A proline flanked by a cysteine and a histidine marks one edge of the site on this target, a thioredoxin family protein from Streptomyces. The binder is a helical minibinder of 87 residues. All structures and binding effects here are computed predictions, not experimental findings.

Target: MELTVLVVPECPHTAPLRERLTRVLQGCTDVTVTWREVTDPEEAERLGMHGSPTLLVDGADPFARPDEEPSLSCRVLGLPSPDRLRRALARPDRP

Starting design: MNFLELLEAALKLYERVKEYMSEQQRKIFLANLKSYRIIAKKTGNLKKLAKIFRRALAEFMAEVFKKAGMEDELEKLLRDIDKFINS

Folding the sequences together gives this model.
Amino acid sequence: MELTVLVVPECPHTAPLRERLTRVLQGCTDVTVTWREVTDPEEAERLGMHGSPTLLVDGADPFARPDEEPSLSCRVLGLPSPDRLRRALARPDRP
Amino acid sequence: MNFLELLEAALKLYERVKEYMSEQQRKIFLANLKSYRIIAKKTGNLKKLAKIFRRALAEFMAEVFKKAGMEDELEKLLRDIDKFINS
Repeated sequence: MELTVLVVPECPHTAPLRERLTRVLQGCTDVTVTWREVTDPEEAERLGMHGSPTLLVDGADPFARPDEEPSLSCRVLGLPSPDRLRRALARPDRP
Repeated sequence: MNFLELLEAALKLYERVKEYMSEQQRKIFLANLKSYRIIAKKTGNLKKLAKIFRRALAEFMAEVFKKAGMEDELEKLLRDIDKFINS
């Protein structure tokens, strides 16, 4: 599983999210986490960034809503809860 | 007005309405202005950045300016941003 975190410069959520992901991913194997600072509006659009932070799980944002506009804005609302993160990262074994 | 001047205009209006904002709202607003300033120095696409800024400002600050009775000042800033986008 590949986890990509998209952030903008100076986003106050970067450090708290890093700490939360570290805790949530304790004991998890086979997870690669990449942090990417985005400073180009066209890159944000290409990557599906709809605000900072944006979490991509295997290239897809599990929290995205349809028709969201690209954004480099740091979000006012807080980070996803540990439970929401665990659910987004959870994959049931194939039958 | 150029893009950096628009960010300064937003900061000046913020100083007039910040008492109607929570601490979290103030923190995020100021962080976004810092971030936009950094991004503006790195991208060649300032018009797209200005569109992002306009949308965030309109969405994030509309209730704050309404509480402060300064809706007209917000509307003027949004029109100035639109002039930059359409220049």

Each candidate carries one mutation in the binder and is compared with the working design, the best so far.

The binder's Y36, in its second helix, hydrogen-bonds to target S73. How does predicted affinity change with Y to T at position 36? It falls. Threonine makes no steady target contact, probably because its hydroxyl cannot reach as far as tyrosine's.

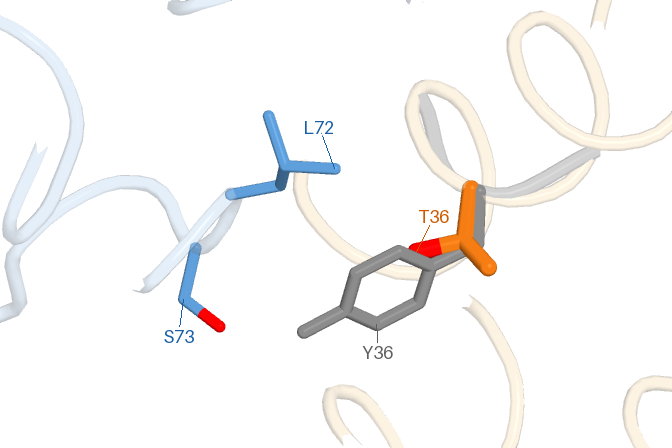
Y to T at position 36 near target L72 and S73, with the old side chain gray, the new one orange and target residues blue. Here and below, any dashes link polar atoms that lie close in one sampled model; some don't hold up in repeat predictions, and the text doesn't count them.

Next door, S35 hydrogen-bonds to the backbone of target P9. If I introduce S to E at position 35, does predicted binding go down? Yes, sharply. Glutamate meets target V8, P9 and E10 and bonds to the C11 backbone, but the binder's I38 and I39 lose some packing. A long, acidic side chain seems to crowd this loop.

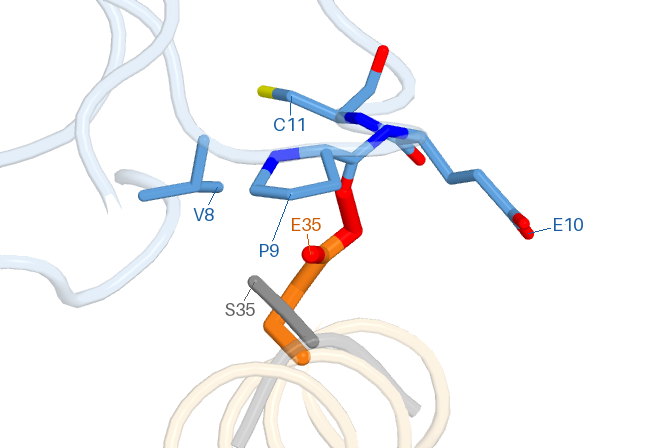
S to E at position 35, with target V8, P9, E10 and C11.

K34, also in the second helix, rests against target E10. Would a candidate with K to Y at position 34 be expected to beat the working design? Probably not; it would fall short. Tyrosine still touches E10, but the positive charge that likely suits this acidic neighbor is gone.

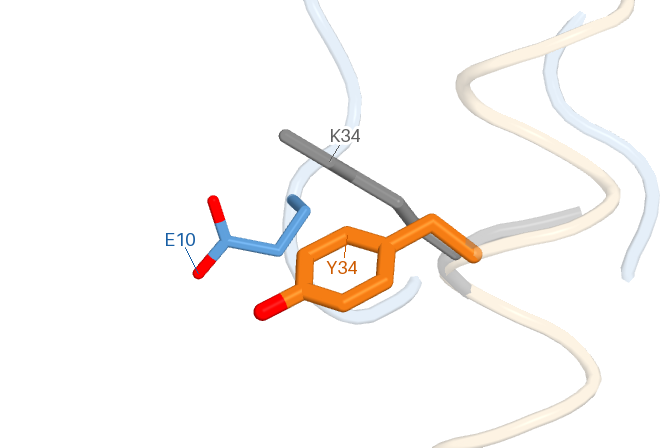
K to Y at position 34, beside target E10.

Does K to R at position 34, replacing the same lysine beside target E10, leave predicted binding intact? Yes, essentially untouched. Arginine packs there and forms a salt bridge, suggesting that either basic residue serves. Lysine stays.

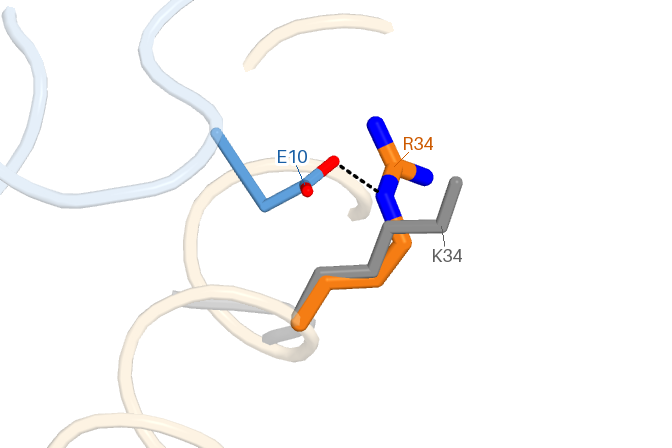
K to R at position 34, beside target E10.

L49, in the third helix, only grazes target P41 and L72. I need a binder at least as good as the working design; does L to Q at position 49 clear that bar? No, it is predicted to fall far short. Glutamine grazes the same residues, while the binder's I39 loses target V8. Leucine may support the helix packing behind the interface, a job ill suited to a polar amide.

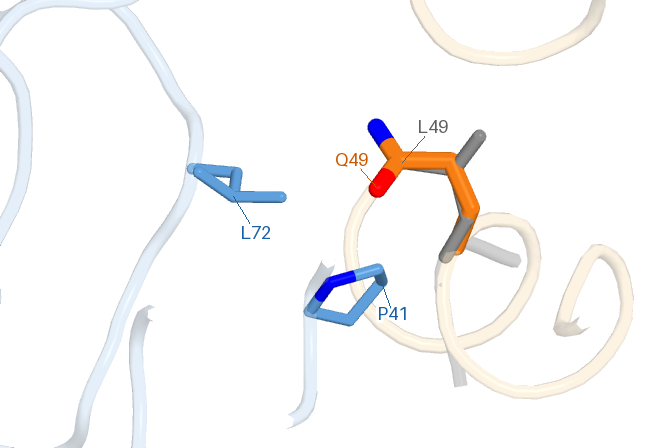
L to Q at position 49, with target P41 and L72.

Further along that helix, F60 lies against target V76. What happens to predicted affinity with F to D at position 60? It rises. Aspartate still touches V76, so the contacts do not explain the gain. This candidate becomes the working design.

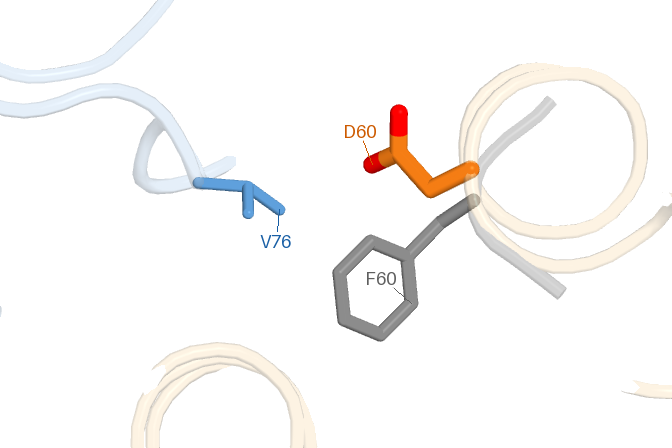
F to D at position 60, beside target V76.

E23, early in the second helix, has no lasting target contact. If I introduce E to P at position 23, does predicted binding drop? No, it holds steady. Proline is also clear of the target, and helices often tolerate it near their start. The mutation is not kept.

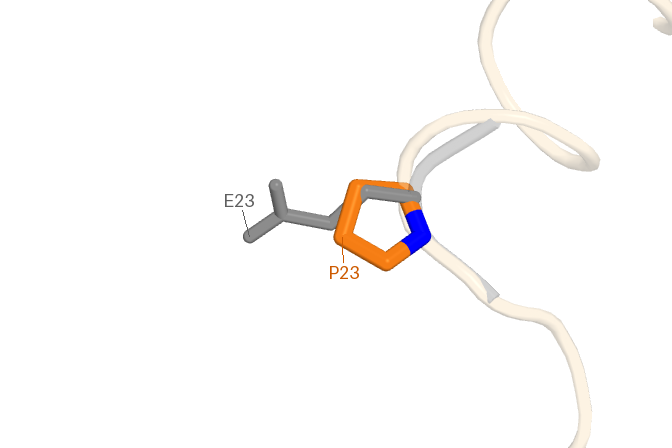
E to P at position 23, with no target residue near enough to draw.

A31, in the same helix, sits against target P12. Would A to R at position 31 outdo the working design? Probably not; it is predicted to bind less well. Arginine keeps P12 and adds a salt bridge and backbone hydrogen bond to target E10. These contacts do not explain the loss, though fitting a long side chain here may be costly.

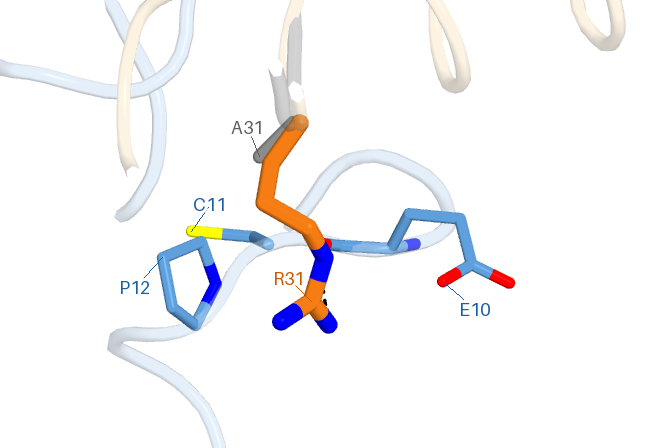
A to R at position 31, with target E10, C11 and P12.

Does Y to E at position 36, replacing the tyrosine that bonds to target S73, preserve predicted binding? No, it impairs it severely. Like threonine, glutamate finds no steady contact, and its charge may be an added burden on this acidic target.

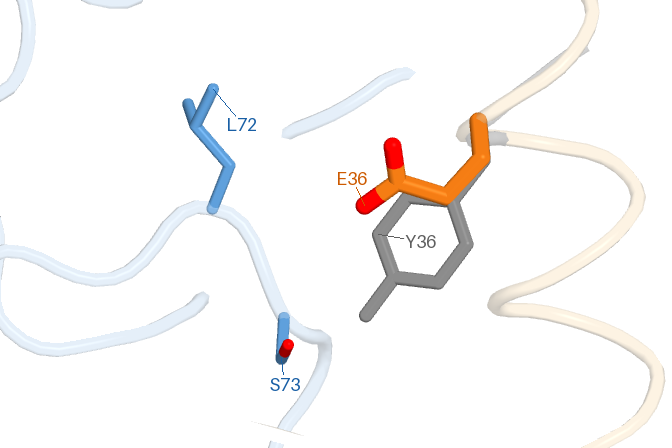
Y to E at position 36, near target L72 and S73.

N32, a turn earlier, packs against target S73 and C74 and hydrogen-bonds to the C74 backbone. Is N to Q at position 32 at least as good as the working design? No, predicted binding is far weaker. Glutamine keeps the bond and packing with C74 but loses S73. One extra carbon apparently spoils a close fit.

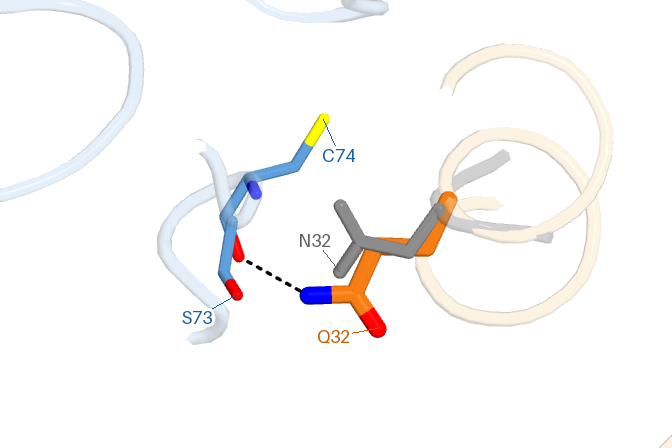
N to Q at position 32, with target S73 and C74.

I38, in the second helix, covers target P9 and E10. How does predicted affinity respond to I to H at position 38? It falls. Histidine retains only P9, and its flat, more polar ring probably fits this surface less well.

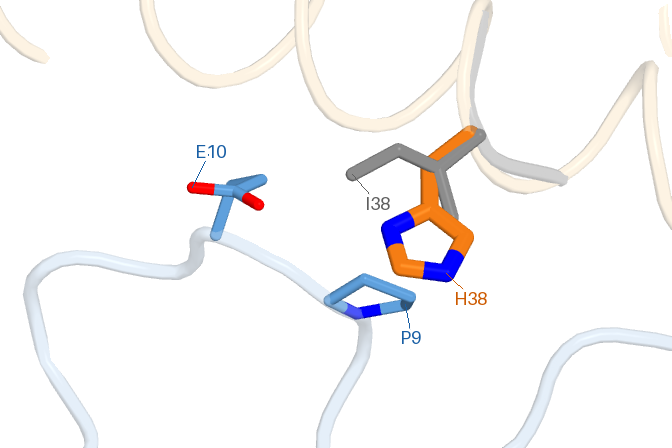
I to H at position 38, with target P9 and E10.

T43, in the loop after that helix, touches target P41. If I introduce T to E at position 43, does predicted binding go down? Yes, it drops. Glutamate keeps P41 but lands close to target D40, and the binder's I39 loses target V8. Repulsion between the acids likely outweighs a new salt bridge from binder K48 to target E42.

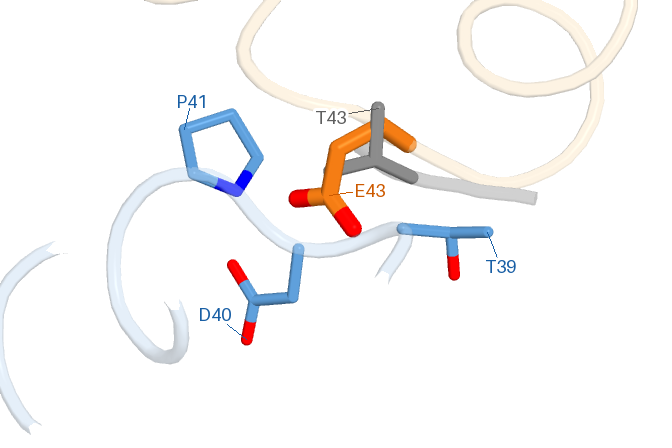
T to E at position 43, with target T39, D40 and P41.

The binder's I39, late in the second helix, nestles among target V8, P9, T39 and L72. Would I to Y at position 39 be expected to beat the working design? Probably not; it would fall short. Tyrosine bonds to the L72 backbone but gives up V8 and P9. Polar contacts appear elsewhere, yet binder A31 and I38 lose their packing, suggesting that the bulky ring shifts the helix.

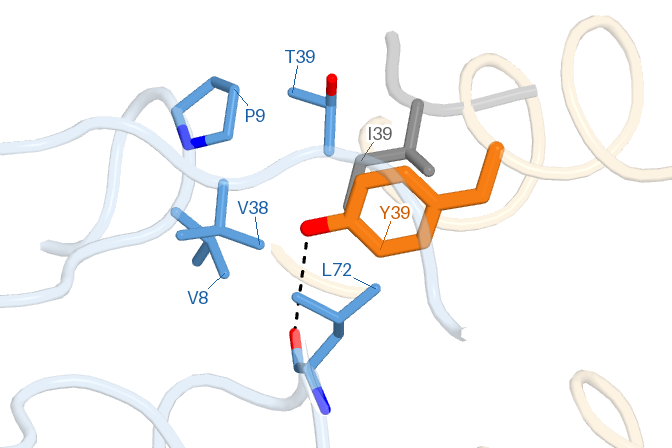
I to Y at position 39, with target V8, P9, T39 and L72.

Does I to M at position 39, replacing that same nestled isoleucine, leave predicted binding intact? Yes, it is about the same. Methionine loses target P9 but holds V8, T39 and L72, so a flexible nonpolar chain seems acceptable. Isoleucine stays.

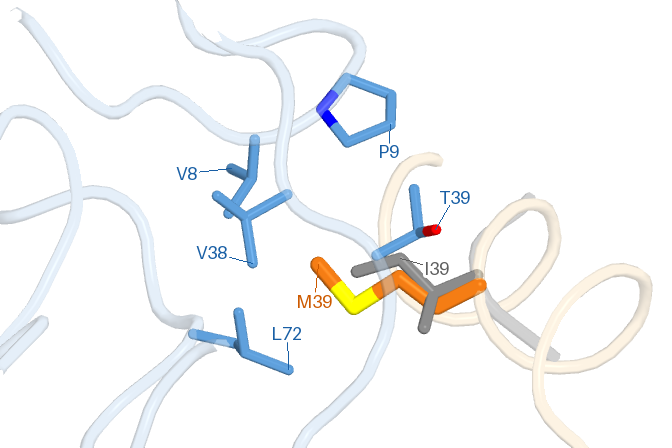
I to M at position 39, with target V8, P9, T39 and L72.

Q25, in the second helix, only brushes target V76. Does Q to M at position 25 at least equal the working design? Yes, it matches it in predicted binding. Methionine is just as peripheral, which probably explains why little changes. Glutamine stays.

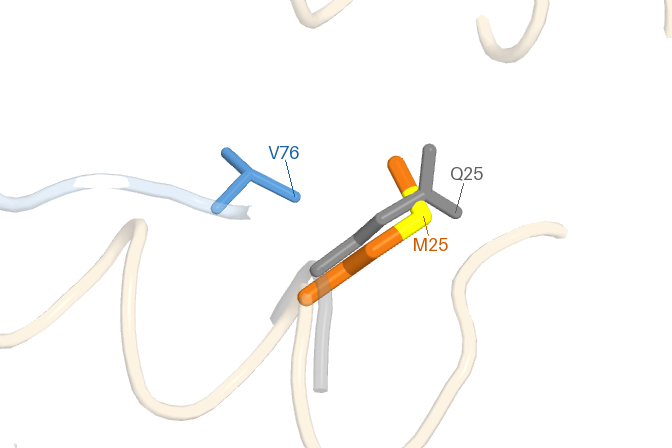
Q to M at position 25, near target V76.

In the working design, I52 of the third helix packs against target L72. What does I to M at position 52 do to predicted affinity? It raises it. Methionine reaches target P41, P70 and S71 as well as L72, and binder Y36, K48 and L49 gain contacts too. The longer, unbranched chain appears to fill the space between the target's loop and helix. This mutation is kept.

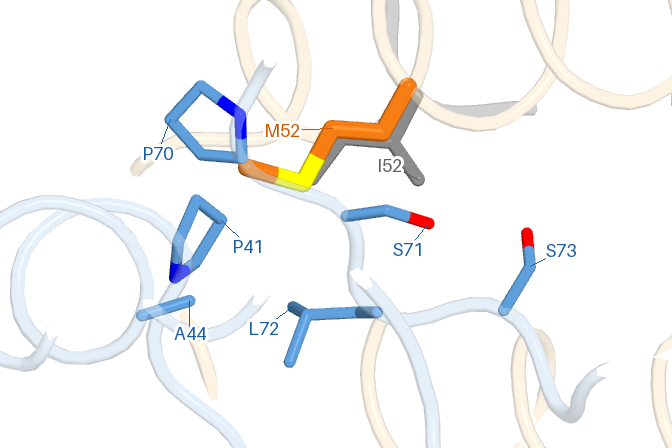
I to M at position 52, with target P41, P70, S71 and L72.

The best design combines F to D at position 60 with I to M at position 52, and is predicted to bind far better than the start.

Final design: MNFLELLEAALKLYERVKEYMSEQQRKIFLANLKSYRIIAKKTGNLKKLAKMFRRALAEDMAEVFKKAGMEDELEKLLRDIDKFINS

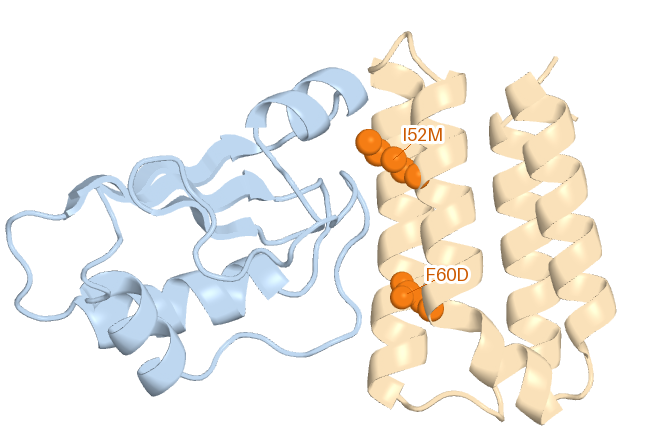
The final complex, with the target pale blue, the binder pale orange and the mutated side chains as orange spheres.

What does this target want from a binder? The predictions favor a close fit to its loops: asparagine at binder position 32 and tyrosine at 36 against target S73 and C74, and small residues at 31 and 35 against target P12 and P9. They favor nonpolar packing from isoleucine at 38, isoleucine or methionine at 39, leucine at 49 and methionine at 52. Position 34 does best with a positive charge beside target E10. Binder K42, K48 and R55 also pair with target acids in the final model, though no candidate tests them.

Aspartate is favored over phenylalanine at 60, although it has no steady target contact in the final model, and positions 23 and 25 tolerate the changes tried. The predictions argue against glutamate at 35, 36 or 43, rings at 34, 38 or 39, glutamine at 32 or 49, and arginine at 31. A new hydrogen bond or salt bridge does not by itself improve predicted binding.